# Substitutions at the interface of an antibody Fv with a Fibrobacter nucleotidyltransferase domain

## The starting interface

The starting design was an antibody Fv modelled against a polymerase beta nucleotidyltransferase domain-containing protein from an unclassified Fibrobacter.

Target sequence: MINIPEKLQQQIVQFAKKCELSRVVLFGSRARGTNRDRSDVDLAVFGKNVSDFQYMLEDEADSLLSFDVIDMGTVVSQKLKQNIEREGECLYAEV

Starting design: VH: QVQLVQSGAEVKKPGASVKVSCKAFGYTFTKYLMHWVRQAPGQGLEWVGWINPKNGDTNYAQKFQGRVTMTRDTSISTAYMELSRLRSDDTAVYYCARDSLTSGGLAIWGQGTMVTVSS VL: DIQMTQSPSSVSASVGDRVTIACRASESIYNFLNWYQQRPGKAPQLLIYAADSLESGVPSRFSGSGSGTDFTLTINSLQPEDFATYYCQQNLRAPVTFGGGTKLEIK

Modelled complex:
């Protein structure tokens, strides 16, 4: 399930393209469909320019929601990887 | 049980097209990218491209751009790869393989489809 | 495109030996490196993902290491069923690319 506003999803995809990310995966409560309205948007991201992507989310997204961005090119715990694999939803893969 | 089942072997003449199918079982078909990877006899693995079954978006290796088309039918959980203007060096086993969300590792592979192109 | 170079192209070893296989990327791929085993006549099988993470059901004698450009697959205490060809693969970005393979022959 992808339980985020459609406009925000479109913005996330456009920011990912601008930052040349290869993938963006939604996980956590918004992927499970158990989120509250104010729940963070949890994103696992793949690519080189993750810092730029995170700043773009914070500065330019048309949303009051907070973002938790996990850079999958860094050391990530096995438990977190398992959670993302189990519950994740692919928002973007490069074309 | 999670598995990918591919269509049977094909023998084609140069200039023809081939369409290989890959039916998914045991998981949500639209959740994961589907890759296509080929292997010529006695050779290594070569990535052809991927399709996102949720929306139909594709990414093709440049070598195949203009000759390959990847599609899917979500109602029957099936991905397809069509390769046109076949030539003898397209002779290979063609695999579909399911992506993972966390690593891009290809944990689930189809059994492969041999495509033979001979004059 | 990211080029993946494997070495050696083949290796012959005895049961019980320790074997290492190297993979080098033409640019940094961070930890976006996977390893596959392919037995003759079979589809490849994922062994290692994210450079050092063991896929479920893979024996603990297999391990991966490295980051950036230089990666190693290690097989400790080689077994007869380990006769296969091994491939590395980068998944940082498209096009996805594989190493040329390493054929492991067991005496």
């Amino acid at each position: 399930m992808i339980n985020i506003p459609e406009k925000l999803q479109q913005q996330i995809v456009q920011f990912a393209k601008k930052c040349e990310l290869s993938r963006v995966v939604l996980f956590g409560s918004r992927a499970r469909g158990t989120n509250r309205d104010r729940s963070d948007v949890d994103l696992a991201v793949f690519g080189k320019n993750v810092s730029d992507f995170q700043y773009m989310l914070e500065d330019e997204a048309d949303s009051l929601l907070s973002f938790d961005v996990i850079d999958m090119g860094t050391v990530v715990s096995q438990k977190l990887k398992q959670n993302i694999e189990r519950e994740g939803e692919c928002l973007y893969a490069e074309v | 049980q999670v598995q990918l089942v591919q269509s049977g072997a094909e023998v084609k003449k140069p200039g023809a097209s081939v369409k290989v199918s890959c039916k998914a079982f045991g998981y949500t078909f639209t959740k994961y990218l589907m890759h296509w990877v080929r292997q010529a006899p006695g050779q290594g693995l070569e990535w052809v491209g991927w399709i996102n079954p949720k929306n139909g978006d594709t990414n093709y290796a440049q070598k195949f751009q203009g000759r390959v088309t990847m599609t899917r039918d979500t109602s029957i959980s099936t991905a397809y790869m069509e390769l046109s203007r076949l030539r003898s060096d397209d002779t290979a086993v063609y695999y579909c393989a399911r992506d993972s969300l966390t690593s891009g590792g290809l944990a689930i592979w189809g059994q492969g489809t041999m495509v033979t192109v001979s004059s | 495109d990211i080029q993946m170079t494997q070495s050696p192209s083949s290796v012959s070893a005895s049961v019980g030996d320790r074997v290492t296989i190297a993979c080098r990327a033409s640019e940094s791929i961070y930890n976006f490196l996977n390893w596959y085993q392919q037995r003759p006549g079979k589809a490849p099988q994922l062994l290692i993902y994210a450079a050092d993470s063991l896929e479920s059901g893979v024996p603990s004698r297999f391990s991966g290491s490295g980051s950036g450009t230089d990666f190693t697959l290690t097989i400790n205490s080689l077994q007869p069923e380990d006769f296969a060809t091994y491939y590395c693969q980068q998944n940082l970005r498209a096009p996805v690319t594989f190493g040329g393979g390493t054929k492991l022959e067991i005496k």

All structures and binding effects described here were computed, and none was measured. Numbering is sequential along each chain. Antibody residues are marked heavy or light, and all other numbered residues belong to the target.

In CDR-H3, heavy Asp99 formed a salt bridge with Arg23, while heavy Leu101 and heavy Thr102 lay against the helix bearing Glu85. Heavy Trp50, heavy Asn59 and light Ala94 held the target's C-terminal tail around Glu94. CDR-L1 covered Phe46 and the loops containing Lys48 and Gly73, and the backbone of light Leu92 hydrogen-bonded to Ser22. Each variant was made from, and compared with, the best design at that point, termed the parent.

## CDR-H2, CDR-L1 and CDR-H1

Heavy K54F, in CDR-H2, left predicted binding unchanged. The lysine had only grazed Ile2 and Glu89, and the phenylalanine merely brushed Ile2, so the ring apparently found little surface to cover. The starting design remained the parent.

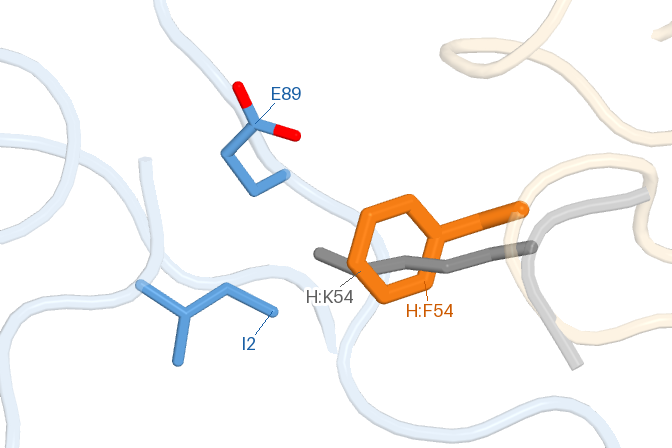
Heavy K54F near Ile2 and Glu89, with the old side chain in gray, the new one in orange and target residues in blue. Each close-up shows one of several predicted models, with close polar atoms joined by dashes; a bond that most other predictions lack is treated as absent in the text.

Light Y30I, in CDR-L1, was predicted to boost binding. The tyrosine had rested on Lys48, whereas isoleucine reached both Lys48 and Gly73. Lys48 also gained a salt bridge with light Glu27, a hydrogen bond to the light Ser28 backbone and contact with light Leu92. The compact, branched side chain may have fitted better between the two target loops. This variant became the parent.

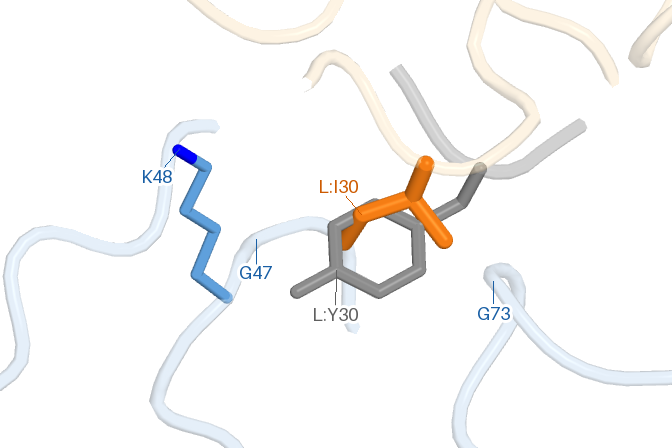
Light Y30I with target Gly47, Lys48 and Gly73.

The predicted effect of light S28E, in the same loop, was neutral. Glutamate kept the backbone hydrogen bond to Lys48 and lay against that residue, but the salt bridge from light Glu27 disappeared, perhaps offsetting the gain. The substitution was not retained.

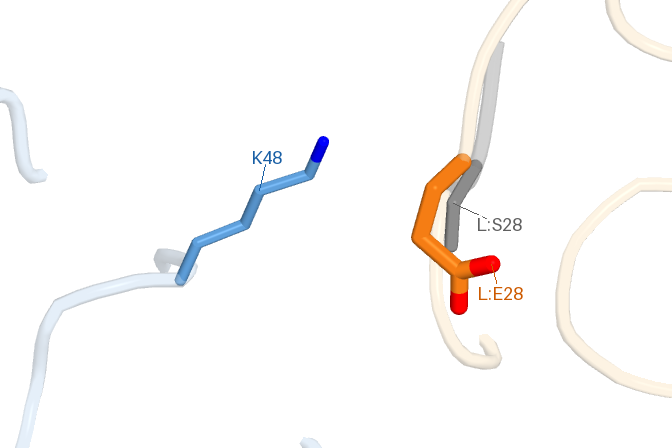
Light S28E beside target Lys48.

Heavy Y32K in CDR-H1 and heavy T58F in CDR-H2 together made no appreciable difference to predicted binding. Where the tyrosine had scarcely reached Glu85, lysine formed a salt bridge with it and bonded to its backbone. However, heavy Lys31 lost its hydrogen bonds to the Glu85 and Arg86 backbones, suggesting an exchange of polar contacts. Heavy position 58 stayed at the fringe of Val95. The parent was kept.

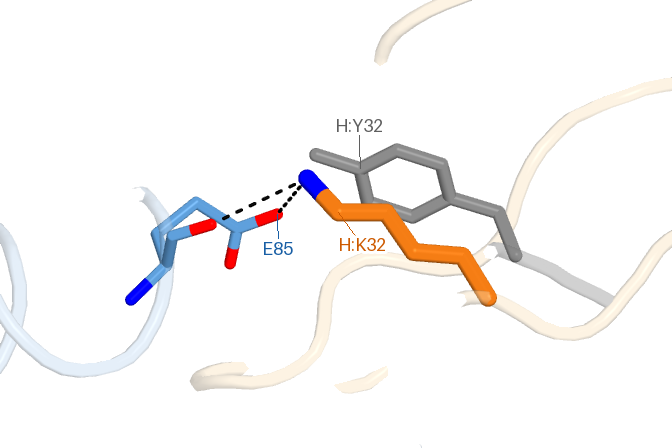
Heavy Y32K beside target Glu85.

With light S28G, predicted binding was again unchanged, as was the parent. The hydrogen bond to Lys48 came from the main chain and survived removal of the side chain, which probably explains why serine, glutamate and glycine were interchangeable.

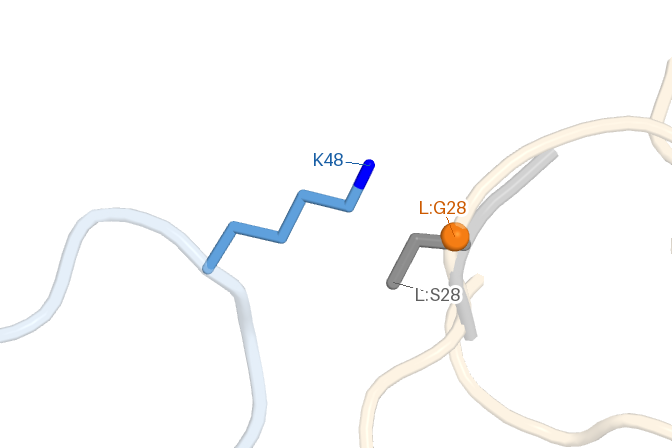
Light S28G beside target Lys48.

## The Lys81–Glu85 helix and the adjoining strand

Heavy T102V in CDR-H3, combined with light Y49F in the framework, was predicted to stabilize the complex. Valine gave up threonine's side-chain hydrogen bond to Glu85 and its contact with Met72, but kept the backbone bond to Glu85 and the packing against Lys81, Ile84 and Glu85. Light Tyr49 had skimmed Gln78 and Lys81, whereas phenylalanine made no lasting contact. Around Val95, heavy Trp50 and light Asn91 replaced heavy Asp57 and heavy Asn59 as partners. Removing hydroxyl groups near the helix may have lowered the cost of displacing water, although neither substitution was tested alone. Both were carried forward.

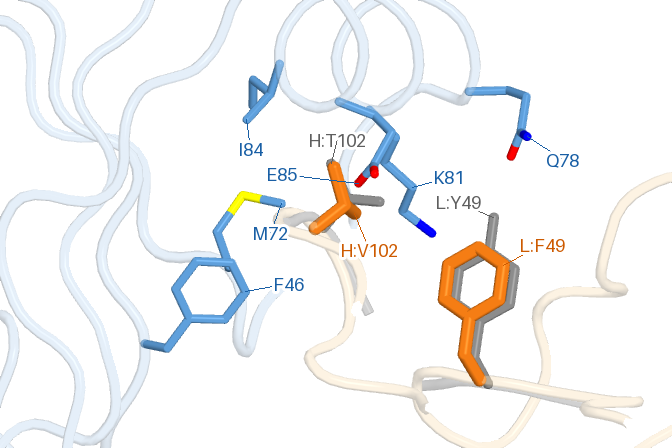
Heavy T102V and light Y49F with target Met72, Gln78, Lys81, Ile84 and Glu85.

The heavy K54N variant was expected to be a weaker binder and was set aside. Asparagine lost the lysine's marginal contacts with Ile2 and Glu89, and packing was also lost between light Phe32 and Gly47 and between light Asn91 and Val95. Charge alone seemed an incomplete explanation, since phenylalanine had been tolerated in the starting design; side-chain reach may also have mattered.

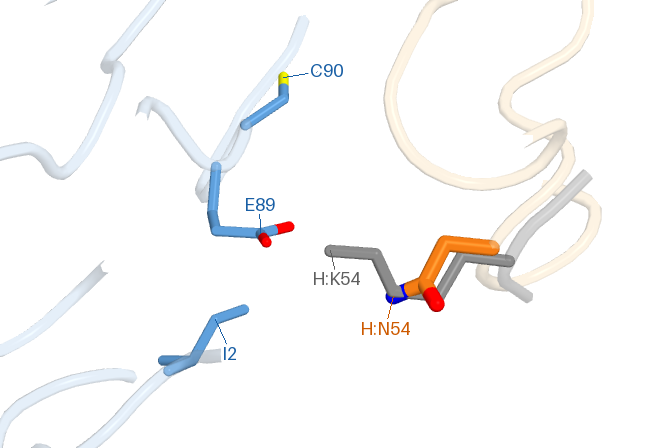
Heavy K54N near target Ile2, Glu89 and Cys90.

## Around Ser22 and the Lys48 and Gly73 loops

Pairing heavy L33A in CDR-H1 with light L92Y in CDR-L3 reduced predicted binding. Alanine removed faint contacts with Arg23, Ala93 and Val95. Tyrosine preserved the backbone bond to Ser22 and the contact with Gly47, but lacked leucine's packing against Lys48, which also lost its bond to light Ser28. The cost could not be assigned to either substitution, and neither was kept.

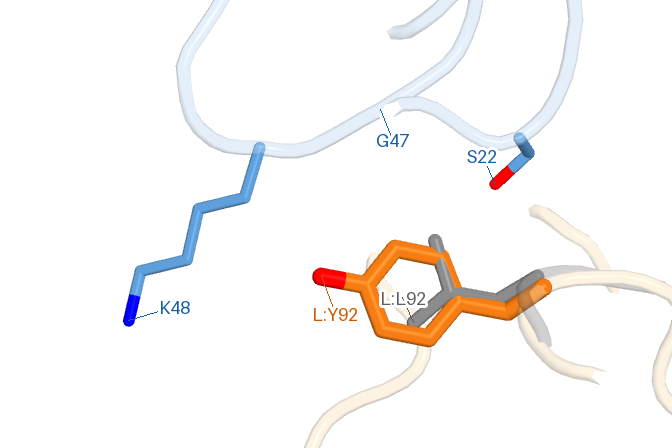
Light L92Y with target Ser22, Gly47 and Lys48.

Light N31Q, in CDR-L1, had a strongly negative predicted effect. Asparagine had sat against Gly73, whereas glutamine made only glancing contact with Gly73, Thr74 and Val75. Light Phe32 also left Gly47, and the packing around Val95 rearranged. A glycine in a target loop allows close approach, and there may have been no room for an extra methylene group. The parent stood.

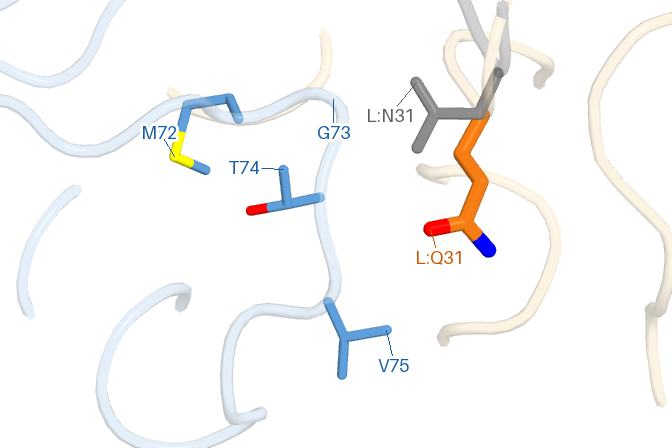
Light N31Q with target Met72, Gly73, Thr74 and Val75.

Predicted binding was improved by heavy G105A in CDR-H3. Neither glycine nor alanine made persistent contact with the target, so the effect was presumably indirect. Light Asn31 gained a hydrogen bond to the Met72 backbone, the heavy Ser100 backbone bonded to Arg23, and heavy Leu101 settled against Glu85. Alanine restricts backbone flexibility and may have steadied the loop. This variant became the parent.

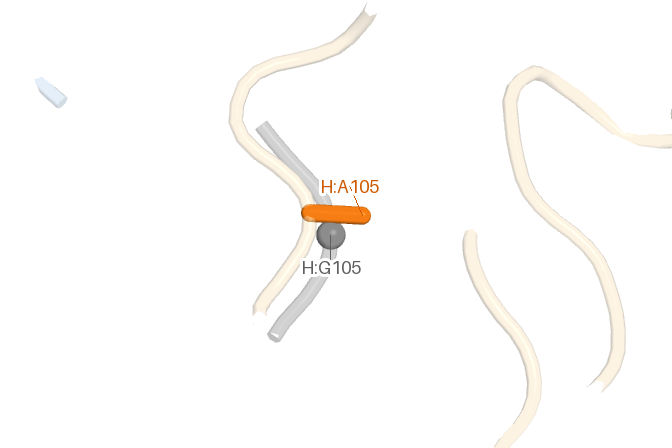
Heavy G105A, with no target residue near enough to be drawn.

Light L92D was predicted to diminish binding and was not adopted. Leucine had covered Gly47 and Lys48 and bonded through its backbone to Ser22; aspartate retained only a faint contact with Ser22. The bond between light Ser28 and Lys48 was lost as well, and the new carboxylate formed no salt bridge. This site appeared to suit aliphatic packing against the lysine, consistent with the earlier variant carrying tyrosine here.

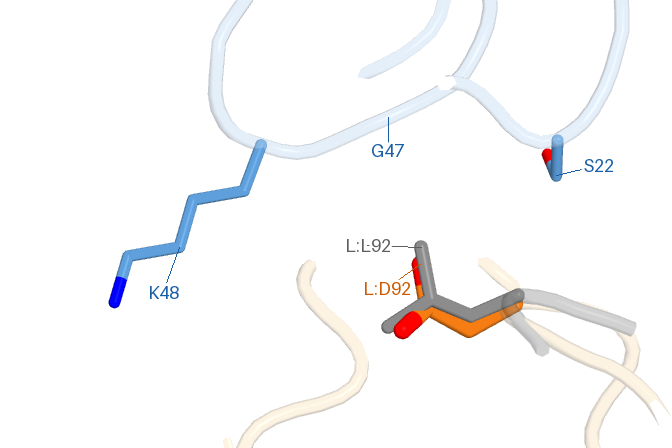
Light L92D with target Ser22, Gly47 and Lys48.

## The heavy chain around Arg23, Glu85 and Val95

Heavy S100T, in CDR-H3, was expected to bind about as well as the parent, which was retained. Serine and threonine both reached Arg23 through the backbone, and the added methyl group made no new contact.

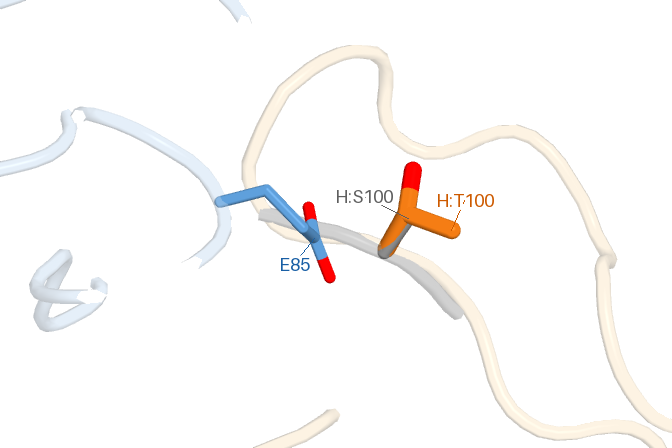
Heavy S100T near target Glu85.

Heavy V102K was predicted neither to stabilize nor to destabilize the complex. Lysine lost valine's contact with Ile84 but still lay along Lys81 and Glu85 and kept the backbone bond to Glu85, which gained a hydrogen bond from heavy Tyr32. Its aliphatic stem may have stood in for valine. The substitution was not carried forward.

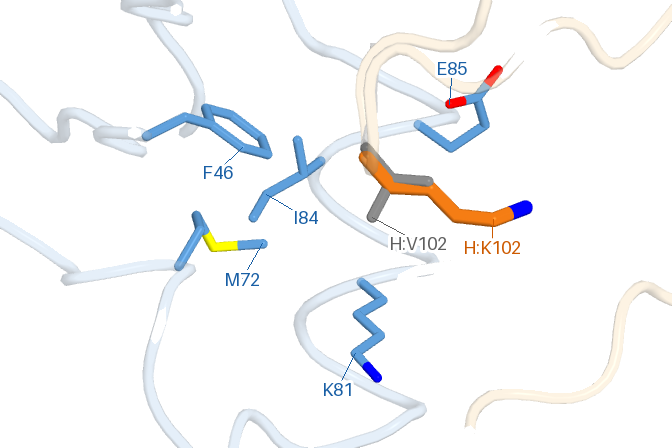
Heavy V102K with target Phe46, Met72, Lys81, Ile84 and Glu85.

Predicted binding was unchanged by heavy H35G in CDR-H1. The histidine had been only marginally in touch with Val95, and glycine made no stable contact. The backbone bond from heavy Ser100 to Arg23 also disappeared, evidently at little cost. The parent stayed the same.

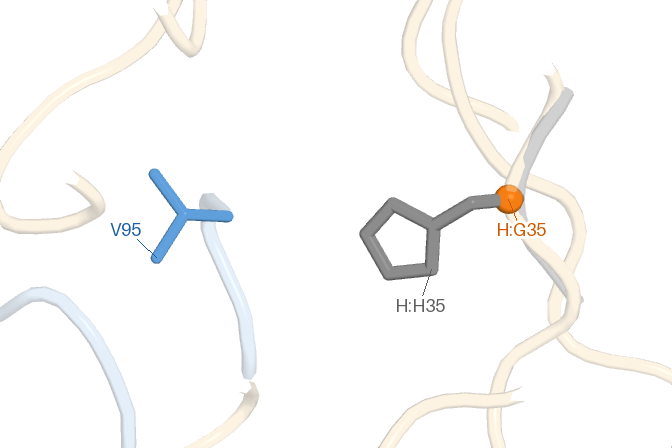
Heavy H35G near target Val95.

Heavy L101I and heavy V102P, adjacent in CDR-H3, were together predicted to destabilize the complex. Leucine had contacted Val25, Glu85, Gly88 and Cys90; isoleucine kept Val25 and Gly88 but exchanged the others for Ile84. Proline lost valine's contact with Lys81. Both backbone hydrogen bonds to Glu85 vanished, and new bonds to it from heavy Tyr32 and heavy Ser100 apparently did not compensate. Proline's lack of an amide hydrogen was a plausible cause, although the substitutions were not separated. Neither was retained.

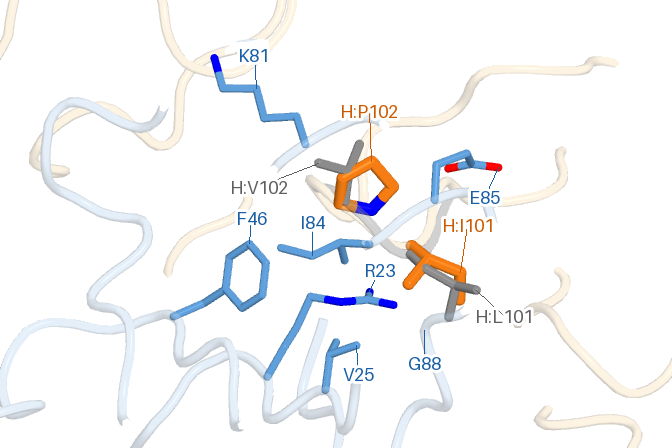
Heavy L101I and heavy V102P with target Val25, Lys81, Ile84, Glu85 and Gly88.

Heavy Y32H had a neutral predicted effect and did not displace the parent. Histidine, like tyrosine, only skirted Glu85, and a new backbone bond from heavy Leu101 to Arg23 brought no evident benefit. Together with the earlier lysine variant, this suggested a permissive position.

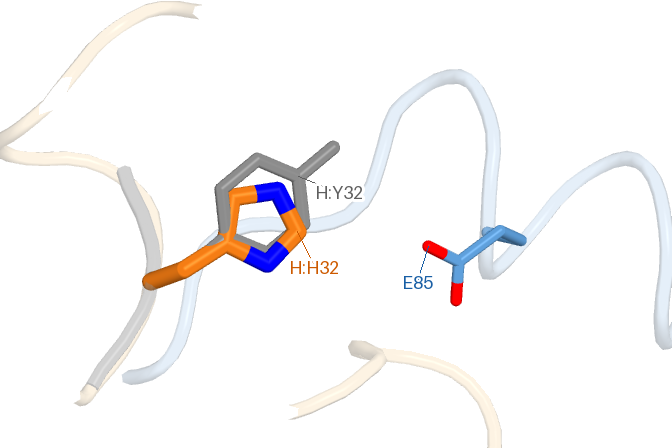
Heavy Y32H beside target Glu85.

Heavy G104Y, in CDR-H3, was expected to give a much weaker binder. Glycine had barely reached Arg23, whereas tyrosine pressed against Ser22, Arg23 and Phe46. Although the heavy chain gained contacts, light Asn31 lost its bond to Met72, and light Asn91 and light Val96 separated from Val95. The bulky ring may have wedged the light chain away from the target. Glycine was retained.

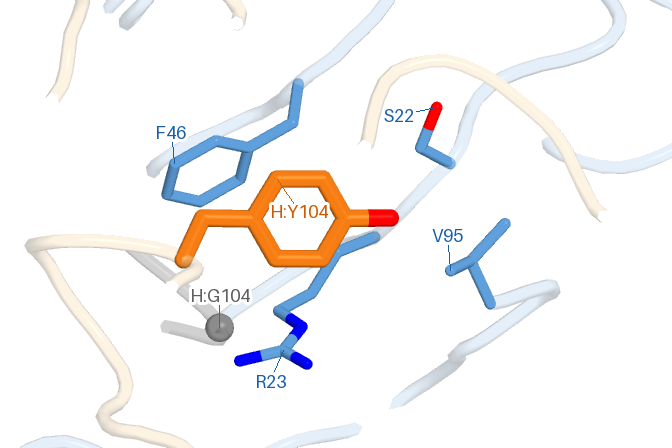
Heavy G104Y with target Ser22, Arg23, Phe46 and Val95.

## The complete interface

The best design in the series carried light Y30I, light Y49F, heavy T102V and heavy G105A. It was expected to be a far stronger binder than the starting design, and its interface was modelled with confidence.

Final design: VH: QVQLVQSGAEVKKPGASVKVSCKAFGYTFTKYLMHWVRQAPGQGLEWVGWINPKNGDTNYAQKFQGRVTMTRDTSISTAYMELSRLRSDDTAVYYCARDSLVSGALAIWGQGTMVTVSS VL: DIQMTQSPSSVSASVGDRVTIACRASESIINFLNWYQQRPGKAPQLLIFAADSLESGVPSRFSGSGSGTDFTLTINSLQPEDFATYYCQQNLRAPVTFGGGTKLEIK

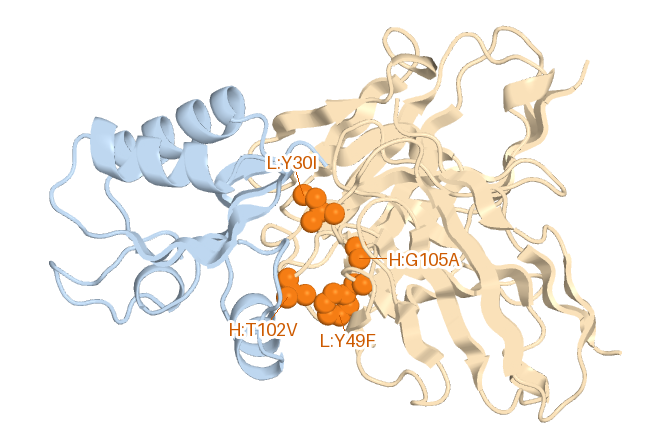
The final complex, with the target in pale blue, the Fv in pale orange and side chains that differ from the start as orange spheres.

Against the Lys48 and Gly73 loops, the predictions favored aliphatic side chains at light positions 30 and 92 and a short asparagine at light position 31, beside the ring of light Phe32. At the helix, they favored leucine at heavy position 101 and a residue at heavy position 102, such as valine or lysine, that offered nonpolar packing and a backbone able to bond to Glu85. Small residues suited the following stretch, with glycine at heavy position 104 and alanine at heavy position 105. Heavy Asp99 paired with Arg23 and heavy Trp50 covered the tail, although neither was varied. Heavy Lys54 paired with Glu89 in the final model.

The predictions disfavored bulk at heavy position 104 and a longer amide at light position 31 most strongly, followed by aspartate at light position 92, asparagine at heavy position 54 and the paired changes that broke backbone bonds to Glu85 or Lys48. Extra polar contacts at the rim offered little, and a close fit that kept both chains seated appeared to matter more.